The target is the RNA polymerase sigma factor 70 region 4 type 2 domain-containing protein from Mycobacteriaceae.

Target sequence: MVPSGGADQVKGALTQLSGRYRAMIYRSYYLGWTTAQIAADLGIDDDTVKGELHDALCALRAGLRSGAAQA

Starting nanobody, numbered sequentially along the chain: QVQLVESGGGLVQAGGSLRLSCAASGSTIRIYQMGWYRQAPGKQREVVATSSSRGKTTYADSVKGRFTISRDNDKNTVDLQMNNLKPEDTADYYCRAARLDSDGDVLSYWGQGTQVTVSS

In silico complex, binder last:
């Protein structure tokens, strides 16, 4: 499989996130859980999960733009 | 670090109304998901209503249209207005404050509860 510079950028941006945001992205995209499933697992409401995931994705997106500008 | 004290429980006849109040201390509730939960004898605790820190409310299907949760970040309280009460609403009612910590785990704080009894 050909290595991708995009994959390295994403991995770098993920490591720069707070643990809270990285954990939310992990649950959503690596584990493939819906926000309702995440909410049930954590014992919090779906709106809280949606808000946290949105903020986590915004932070990830900002890290990708910063890394791309430096590259 | 958050202490929650519920009040307003008591005995009420079916069809009646009751207002529960949850007073918080030790921290502002502004950053917390707040909720009311209930537990009838021999049953699991269930969610009744929630108020997110972002202003969204949710209700259990069994209480929609009858119960209203309201948050007051300035008074540091969350209330539950219960109308058209039914015997099946009889339970201990608990206030909960919840948020995610820096590691993404849930921090929860519970009050000691207030008893609501609805007689037929």
């Amino acid at each position: 499989m050909v290595p991708s510079g995009g994959a390295d950028q994403v991995k770098g941006a993920l490591t720069q996130l707070s643990g809270r945001y990285r954990a939310m992205i992990y649950r959503s995209y690596y584990l493939g859980w819906t926000t309702a499933q995440i909410a049930a697992d954590l014992g919090i409401d779906d709106d809280t999960v949606k808000g946290e995931l949105h903020d986590a994705l915004c932070a990830l997106r900002a890290g990708l733009r910063s890394g791309a500008a430096q590259a | 670090q958050v202490q929650l004290v519920e009040s307003g429980g008591g005995l009420v006849q079916a069809g009646g109304s009751l207002r529960l109040s949850c007073a918080a201390s030790g921290s502002t509730i502004r950053i917390y998901q707040m909720g009311w939960y209930r537990q009838a004898p021999g049953k699991q605790r269930e969610v009744v209503a929630t108020s997110s820190s972002r202003g969204k409310t949710t209700y259990a299907d069994s209480v929609k249209g009858r119960f209203t949760i309201s948050r007051d970040n300035d008074k540091n309280t969350v209330d539950l207005q219960m109308n058209n009460l039914k015997p099946e609403d009889t339970a201990d009612y608990y206030c909960r404050a919840a948020r995610l910590d820096s590691d993404g785990d849930v921090l929860s704080y519970w009050g000691q509860g207030t008893q609501v009894t609805v007689s037929s």

All structures and effects described here are computed predictions that no experiment has verified.

Problem: Binder S52 hydrogen-bonds to target D47, binder L100 lies against target R20, I44 and E52, and binder D105 has no steady partner. What do S52G, L100V and D105N do together?

Solution: They are predicted to diminish binding, and no reliable pose emerges. Glycine loses the hydroxyl and valine shortens the hydrophobic reach, either of which could matter. The starting design remains the reference.

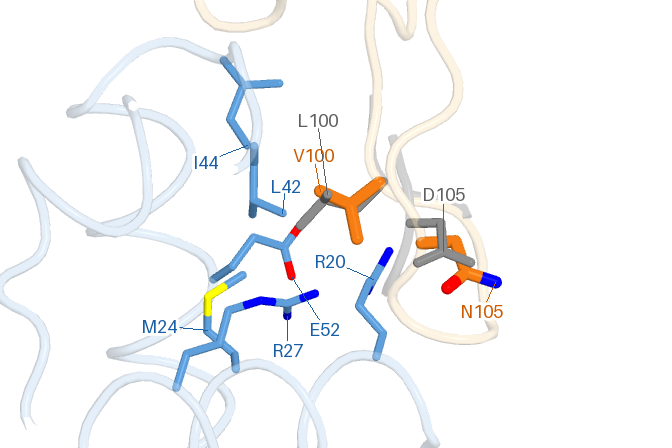
L100V and D105N near target R20, R27, I44 and E52, with old side chains gray, new ones orange and target residues blue. These views use one predicted model apiece and draw its polar contacts as dashes; some don't hold up in repeat predictions, and the text doesn't count them.

Problem: In binder CDR2, R54 forms salt bridges with target E52 and D55, while K56 rests on target D47. How do R54F and K56R fare?

Solution: Predicted binding diminishes, with no convincing placement on the target. Arginine preserves the charge at 56, so the likelier cause is phenylalanine's inability to pair with the acidic helix.

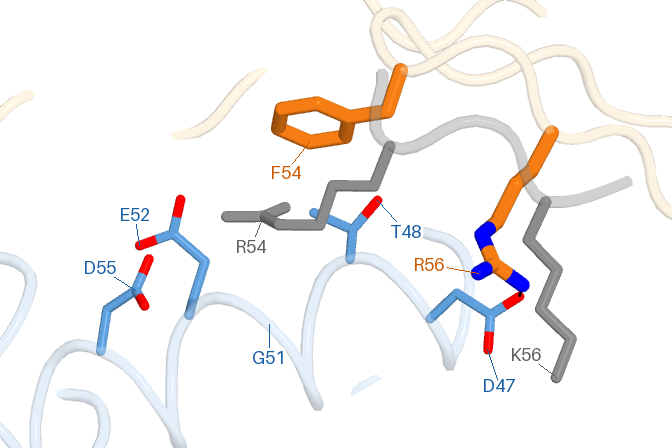
R54F and K56R beside target D47, G51, E52 and D55.

Problem: In binder CDR3, L100 contacts target R20, I44 and E52, V106 contacts target L42 and I44, and D105 has no lasting contact. What follows from L100G, D105N and V106T?

Solution: The trio is predicted to diminish binding, and the pose becomes uncertain. Removing the leucine and making the valine polar probably weakens the hydrophobic cover over target I44.

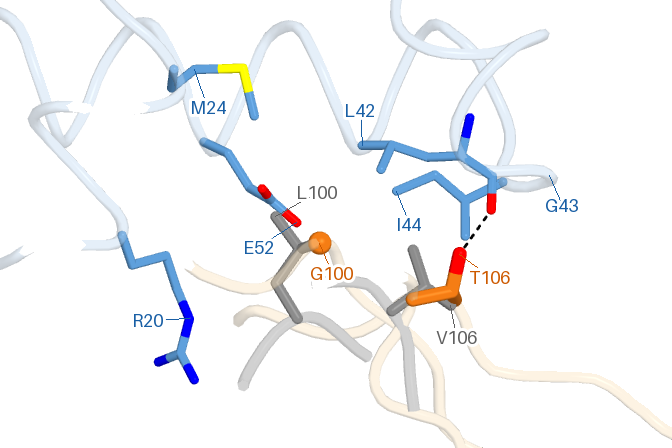
L100G and V106T with target R20, L42, I44 and E52.

Problem: Binder R54 pairs with target E52 and D55, and the backbone of binder G104 hydrogen-bonds to target R27. What happens with R54S and G104M?

Solution: Binding is expected to diminish, and the model cannot settle on a complex. Serine gives up the salt bridges and methionine may disturb a turn that suits glycine, but this round cannot separate the effects.

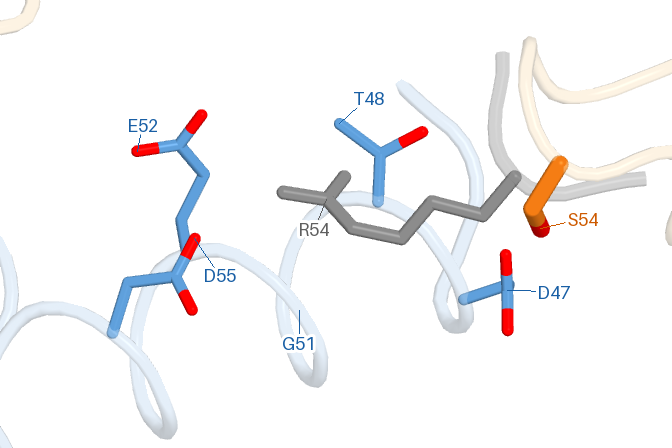
R54S, laid onto the earlier design's pose, near target G51, E52 and D55.

Problem: Binder K56 lies on target D47, binder R96 hydrogen-bonds to the target G43 backbone, and binder D103 grazes target G19, R20 and A23. What is the effect of K56N, R96I and D103N?

Solution: The prediction is diminished binding, without a dependable pose. Isoleucine cannot replace arginine's hydrogen bond, and losing two positive charges may be costly against an acidic surface.

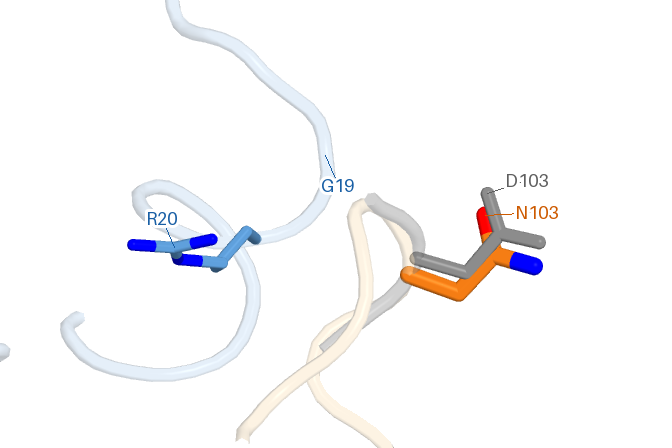
D103N, laid onto the earlier design's pose, next to target G19 and R20.

Problem: Binder K56 touches target D47, binder L100 meets target R20, I44 and E52, and binder G104 bonds to target R27 through its backbone. How does the design respond to K56E, L100V and G104S?

Solution: These mutations are predicted to diminish binding and leave the docking unresolved. Glutamate beside target D47 could be repelled, though both CDR3 changes may also contribute.

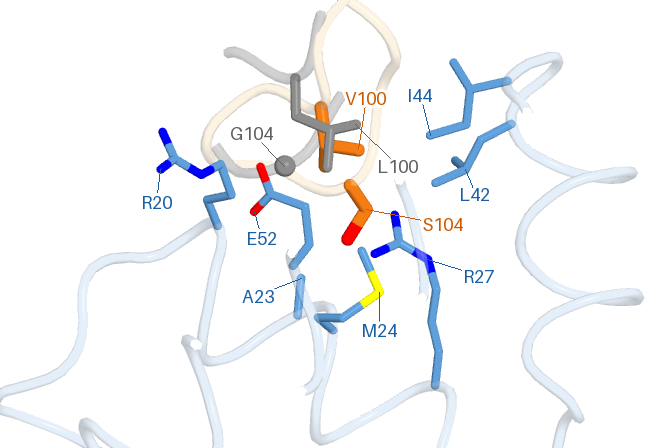
L100V and G104S among target R20, R27, I44 and E52.

Problem: Binder S52 sits against target D47 and hydrogen-bonds to it. What does S52N do by itself?

Solution: It is predicted to boost binding. N52 keeps a hydrogen bond to D47 and also touches and bonds to target D45, while binder Q33 loses its bond to target T48. The longer amide side chain appears able to span both aspartates. This design becomes the reference.

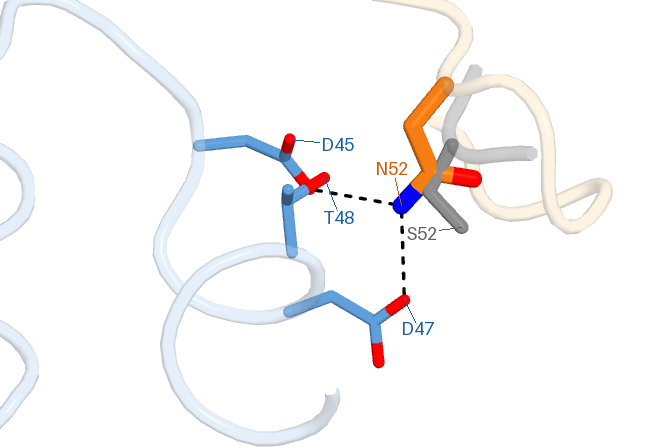
S52N with target D45, D47 and T48.

Problem: Binder L100 rests on target R20, I44 and E52, and the binder G104 backbone bonds to target R27. What comes of L100E with G104W?

Solution: Predicted binding diminishes sharply, and no credible pose remains. Glutamate would put a negative charge against hydrophobic I44 and acidic E52, while tryptophan may overcrowd the turn. The S52N design stays the reference.

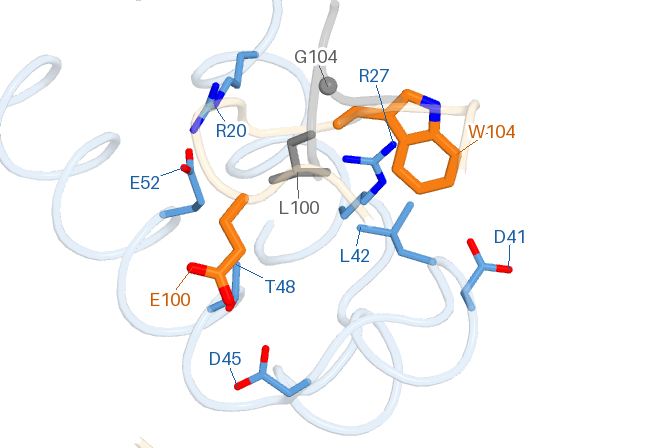
L100E and G104W, laid onto the earlier design's pose, near target R20, R27, L42 and E52.

Problem: Binder K56 contacts target D47, binder D101 brushes target R20, and binder S102 shares a backbone-to-backbone hydrogen bond with R20. What do K56Y, D101N and S102N bring?

Solution: Together they are predicted to diminish binding, with the binder's position left in doubt. Removing a charge near D47 and an opposite charge near R20 might weaken the attraction, but no single mutation can be blamed.

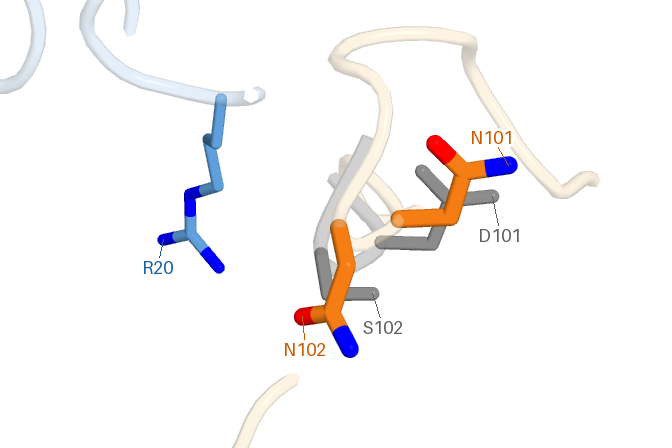
D101N and S102N beside target R20.

Problem: Binder T28 and S108 have no steady target contacts, and binder S102 bonds to the target R20 backbone. What is the result of T28S, S102N and S108D?

Solution: The combination is predicted to boost binding. N102 keeps the backbone bond, and S28 and D108 still have no steady partners, so the contacts do not explain the gain. All three mutations enter the reference.

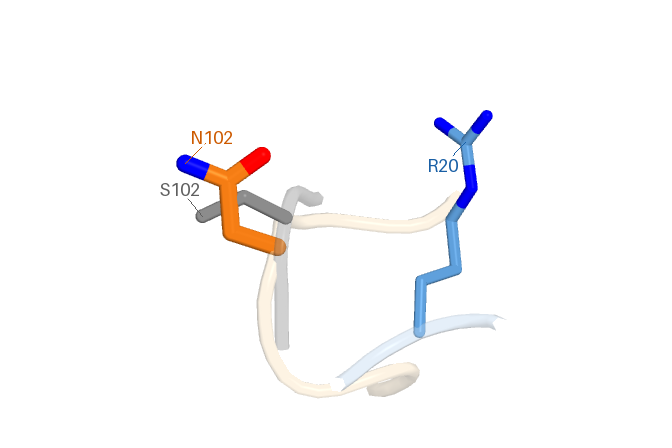
S102N next to target R20.

Problem: In the new reference, binder R54 forms a salt bridge with target D47, which binder K56 also touches. How do R54Q and K56F play out?

Solution: A large drop in binding is predicted, with no trustworthy pose. Both positive charges facing the acidic helix disappear at once, which plausibly accounts for it.

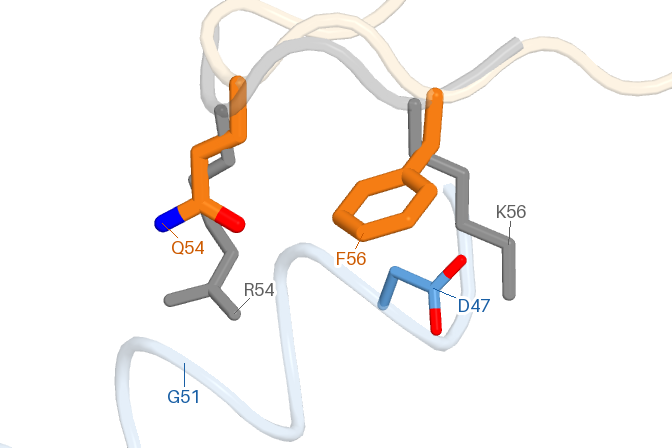
R54Q and K56F near target D47 and G51.

Problem: Binder K56 lies against target D47. What happens when K56Y is the only mutation?

Solution: It is predicted to diminish binding. Y56 still lies against D47, suggesting that the ring preserves the contact but, in this setting, does not make up for lysine's attraction to the aspartate. The reference keeps K56.

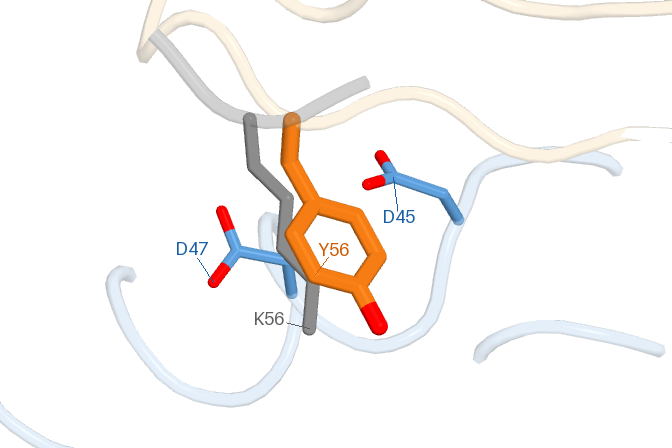
K56Y with target D45 and D47.

Problem: Binder D103 only skims target G19, R20 and A23. What does D103S change?

Solution: Predicted binding is essentially unchanged. S103 skims the same residues, so this side chain seems to contribute little at the rim of the interface. The reference keeps D103.

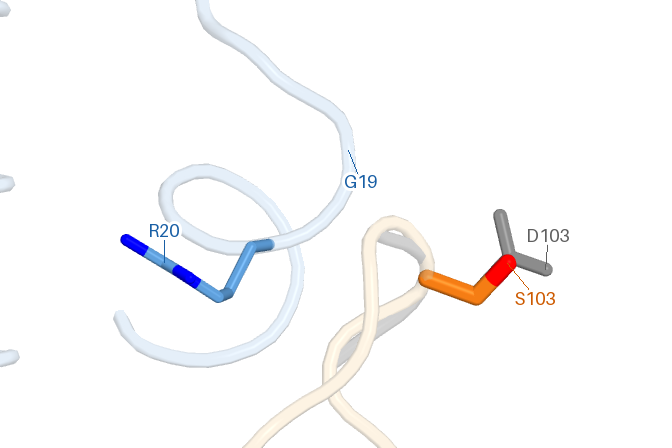
D103S beside target G19 and R20.

Problem: Binder K56 touches target D47, binder D103 grazes target G19, R20 and A23, and binder D105 now has a salt bridge with target R27. What do K56Y, D103S and D105N do as a set?

Solution: Binding is predicted to diminish. Y56 and S103 keep their predecessors' contacts, but N105 makes only glancing contact with R27. Binder N52 trades target D45 and D47 for a hydrogen bond to target T48, while binder Q33 gains one to T48 and binder T50 one to D45. The lost salt bridge may hurt, although K56Y was unfavorable even alone.

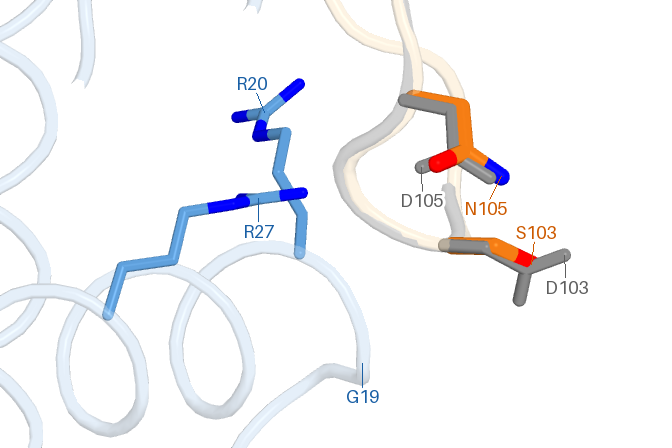
D103S and D105N with target G19, R20 and R27.

Problem: Binder L100 nestles against target R20, I44 and E52. What is the effect of L100W?

Solution: It is predicted to diminish binding greatly. W100 keeps those neighbors, reaches target M24, L42, T48 and V49, and hydrogen-bonds to E52; binder N52 also gains a bond to T48. The added contacts do not explain the loss. The large ring may strain a site better sized for leucine.

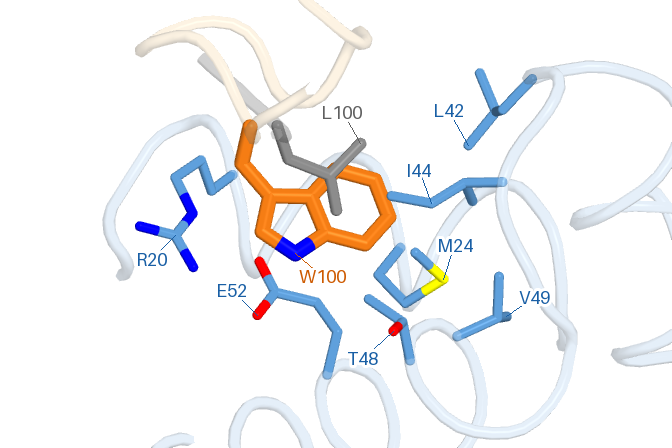
L100W among target R20, M24, L42, I44, T48, V49 and E52.

Problem: Binder K56 meets target D47, binder L100 meets target R20, I44 and E52, and binder G104 has a backbone bond to target R27. Where do K56T, L100Y and G104N lead?

Solution: Predicted binding diminishes steeply, and the model finds no firm pose. An aromatic ring at 100 may again fit poorly, with the loss of lysine and glycine possibly adding to the cost.

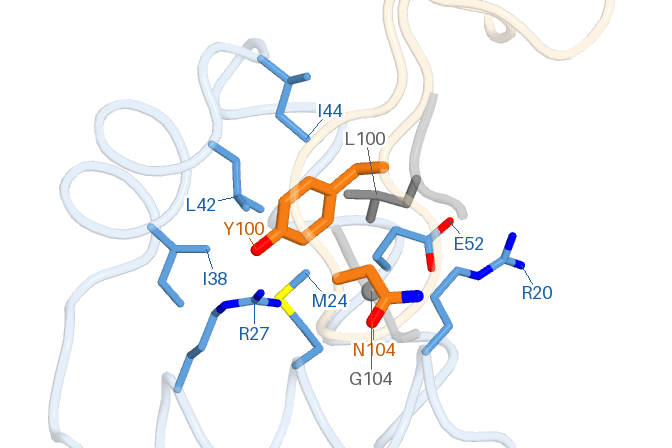
L100Y and G104N, laid onto the earlier design's pose, near target R20, R27, I44 and E52.

Problem: Binder K56 rests on target D47, while nearby binder T58 has no stable contact. What do K56Y and T58N produce?

Solution: The pair is predicted to boost binding. Y56 stays on D47, and N58 hydrogen-bonds to target D45 and D47. Binder N52 lets go of these aspartates, while binder Q33 gains bonds to D45 and target T48, and binder T50 to D45. Since K56Y alone was unfavorable in the same reference, T58N makes the difference, probably by placing an amide within reach of both acids. Both mutations join the reference.

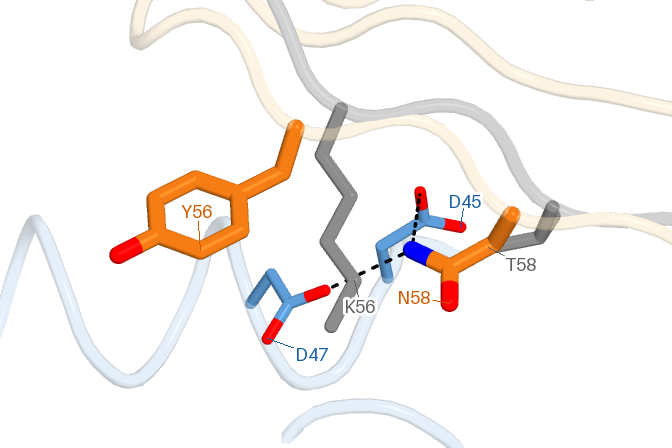
K56Y and T58N with target D45 and D47.

Problem: Binder R54 now contacts target G51 and forms salt bridges with target E52 and D55. The backbones of binder N102 and G104 bond to target R20 and R27, respectively. What follows from R54I, N102G and G104E?

Solution: They are predicted to diminish binding severely, leaving no well-defined complex. Isoleucine cannot form the salt bridges, and the other mutations may reshape the CDR3 backbone. The reference stands.

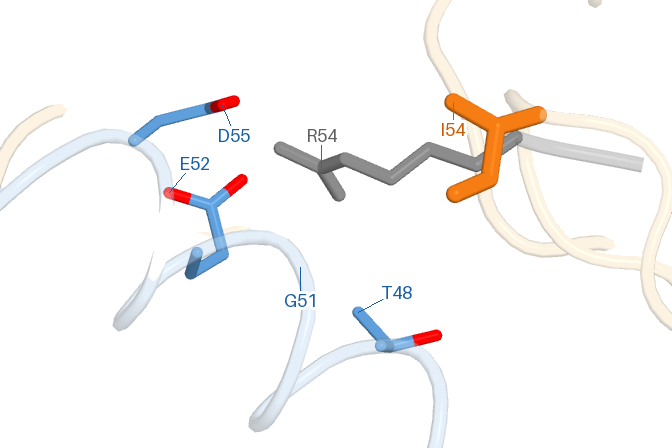
R54I, laid onto the earlier design's pose, near target G51, E52 and D55.

The best design overall carries T28S, S52N, K56Y, T58N, S102N and S108D. It is predicted to bind far better than the starting nanobody, with moderate confidence in the modelled interface.

Final sequence: QVQLVESGGGLVQAGGSLRLSCAASGSSIRIYQMGWYRQAPGKQREVVATSNSRGYTNYADSVKGRFTISRDNDKNTVDLQMNNLKPEDTADYYCRAARLDNDGDVLDYWGQGTQVTVSS

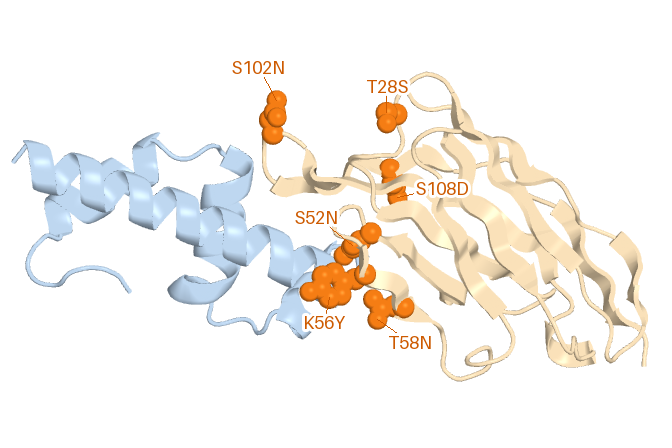
The whole final complex, with the target pale blue, the binder pale orange and side chains that differ from the start as orange spheres.

Around target D45, D47 and T48, the predictions favor polar side chains that can donate hydrogen bonds, supplied by binder Q33, T50, N52 and N58. Tyrosine at binder 56 is favored only in the company of N58. Further along the acidic helix, target E52 and D55 pair with binder R54, and every variant replacing that arginine fares worse, though always alongside other mutations.

At target I44 and L42, the predictions favor moderately sized hydrophobic side chains, as in binder L100 and V106. CDR3 also holds the target G43 backbone through binder R96, target R20 through the binder N102 backbone, and target R27 through the G104 backbone and acidic D105. Binder 103 tolerates serine.

The clearest thing to avoid is tryptophan at binder 100, despite its extra contacts. On the weaker evidence of combined mutations, the predictions also argue against shrinking or charging L100, replacing G104, and removing the positive charge that faces the target's acidic helix.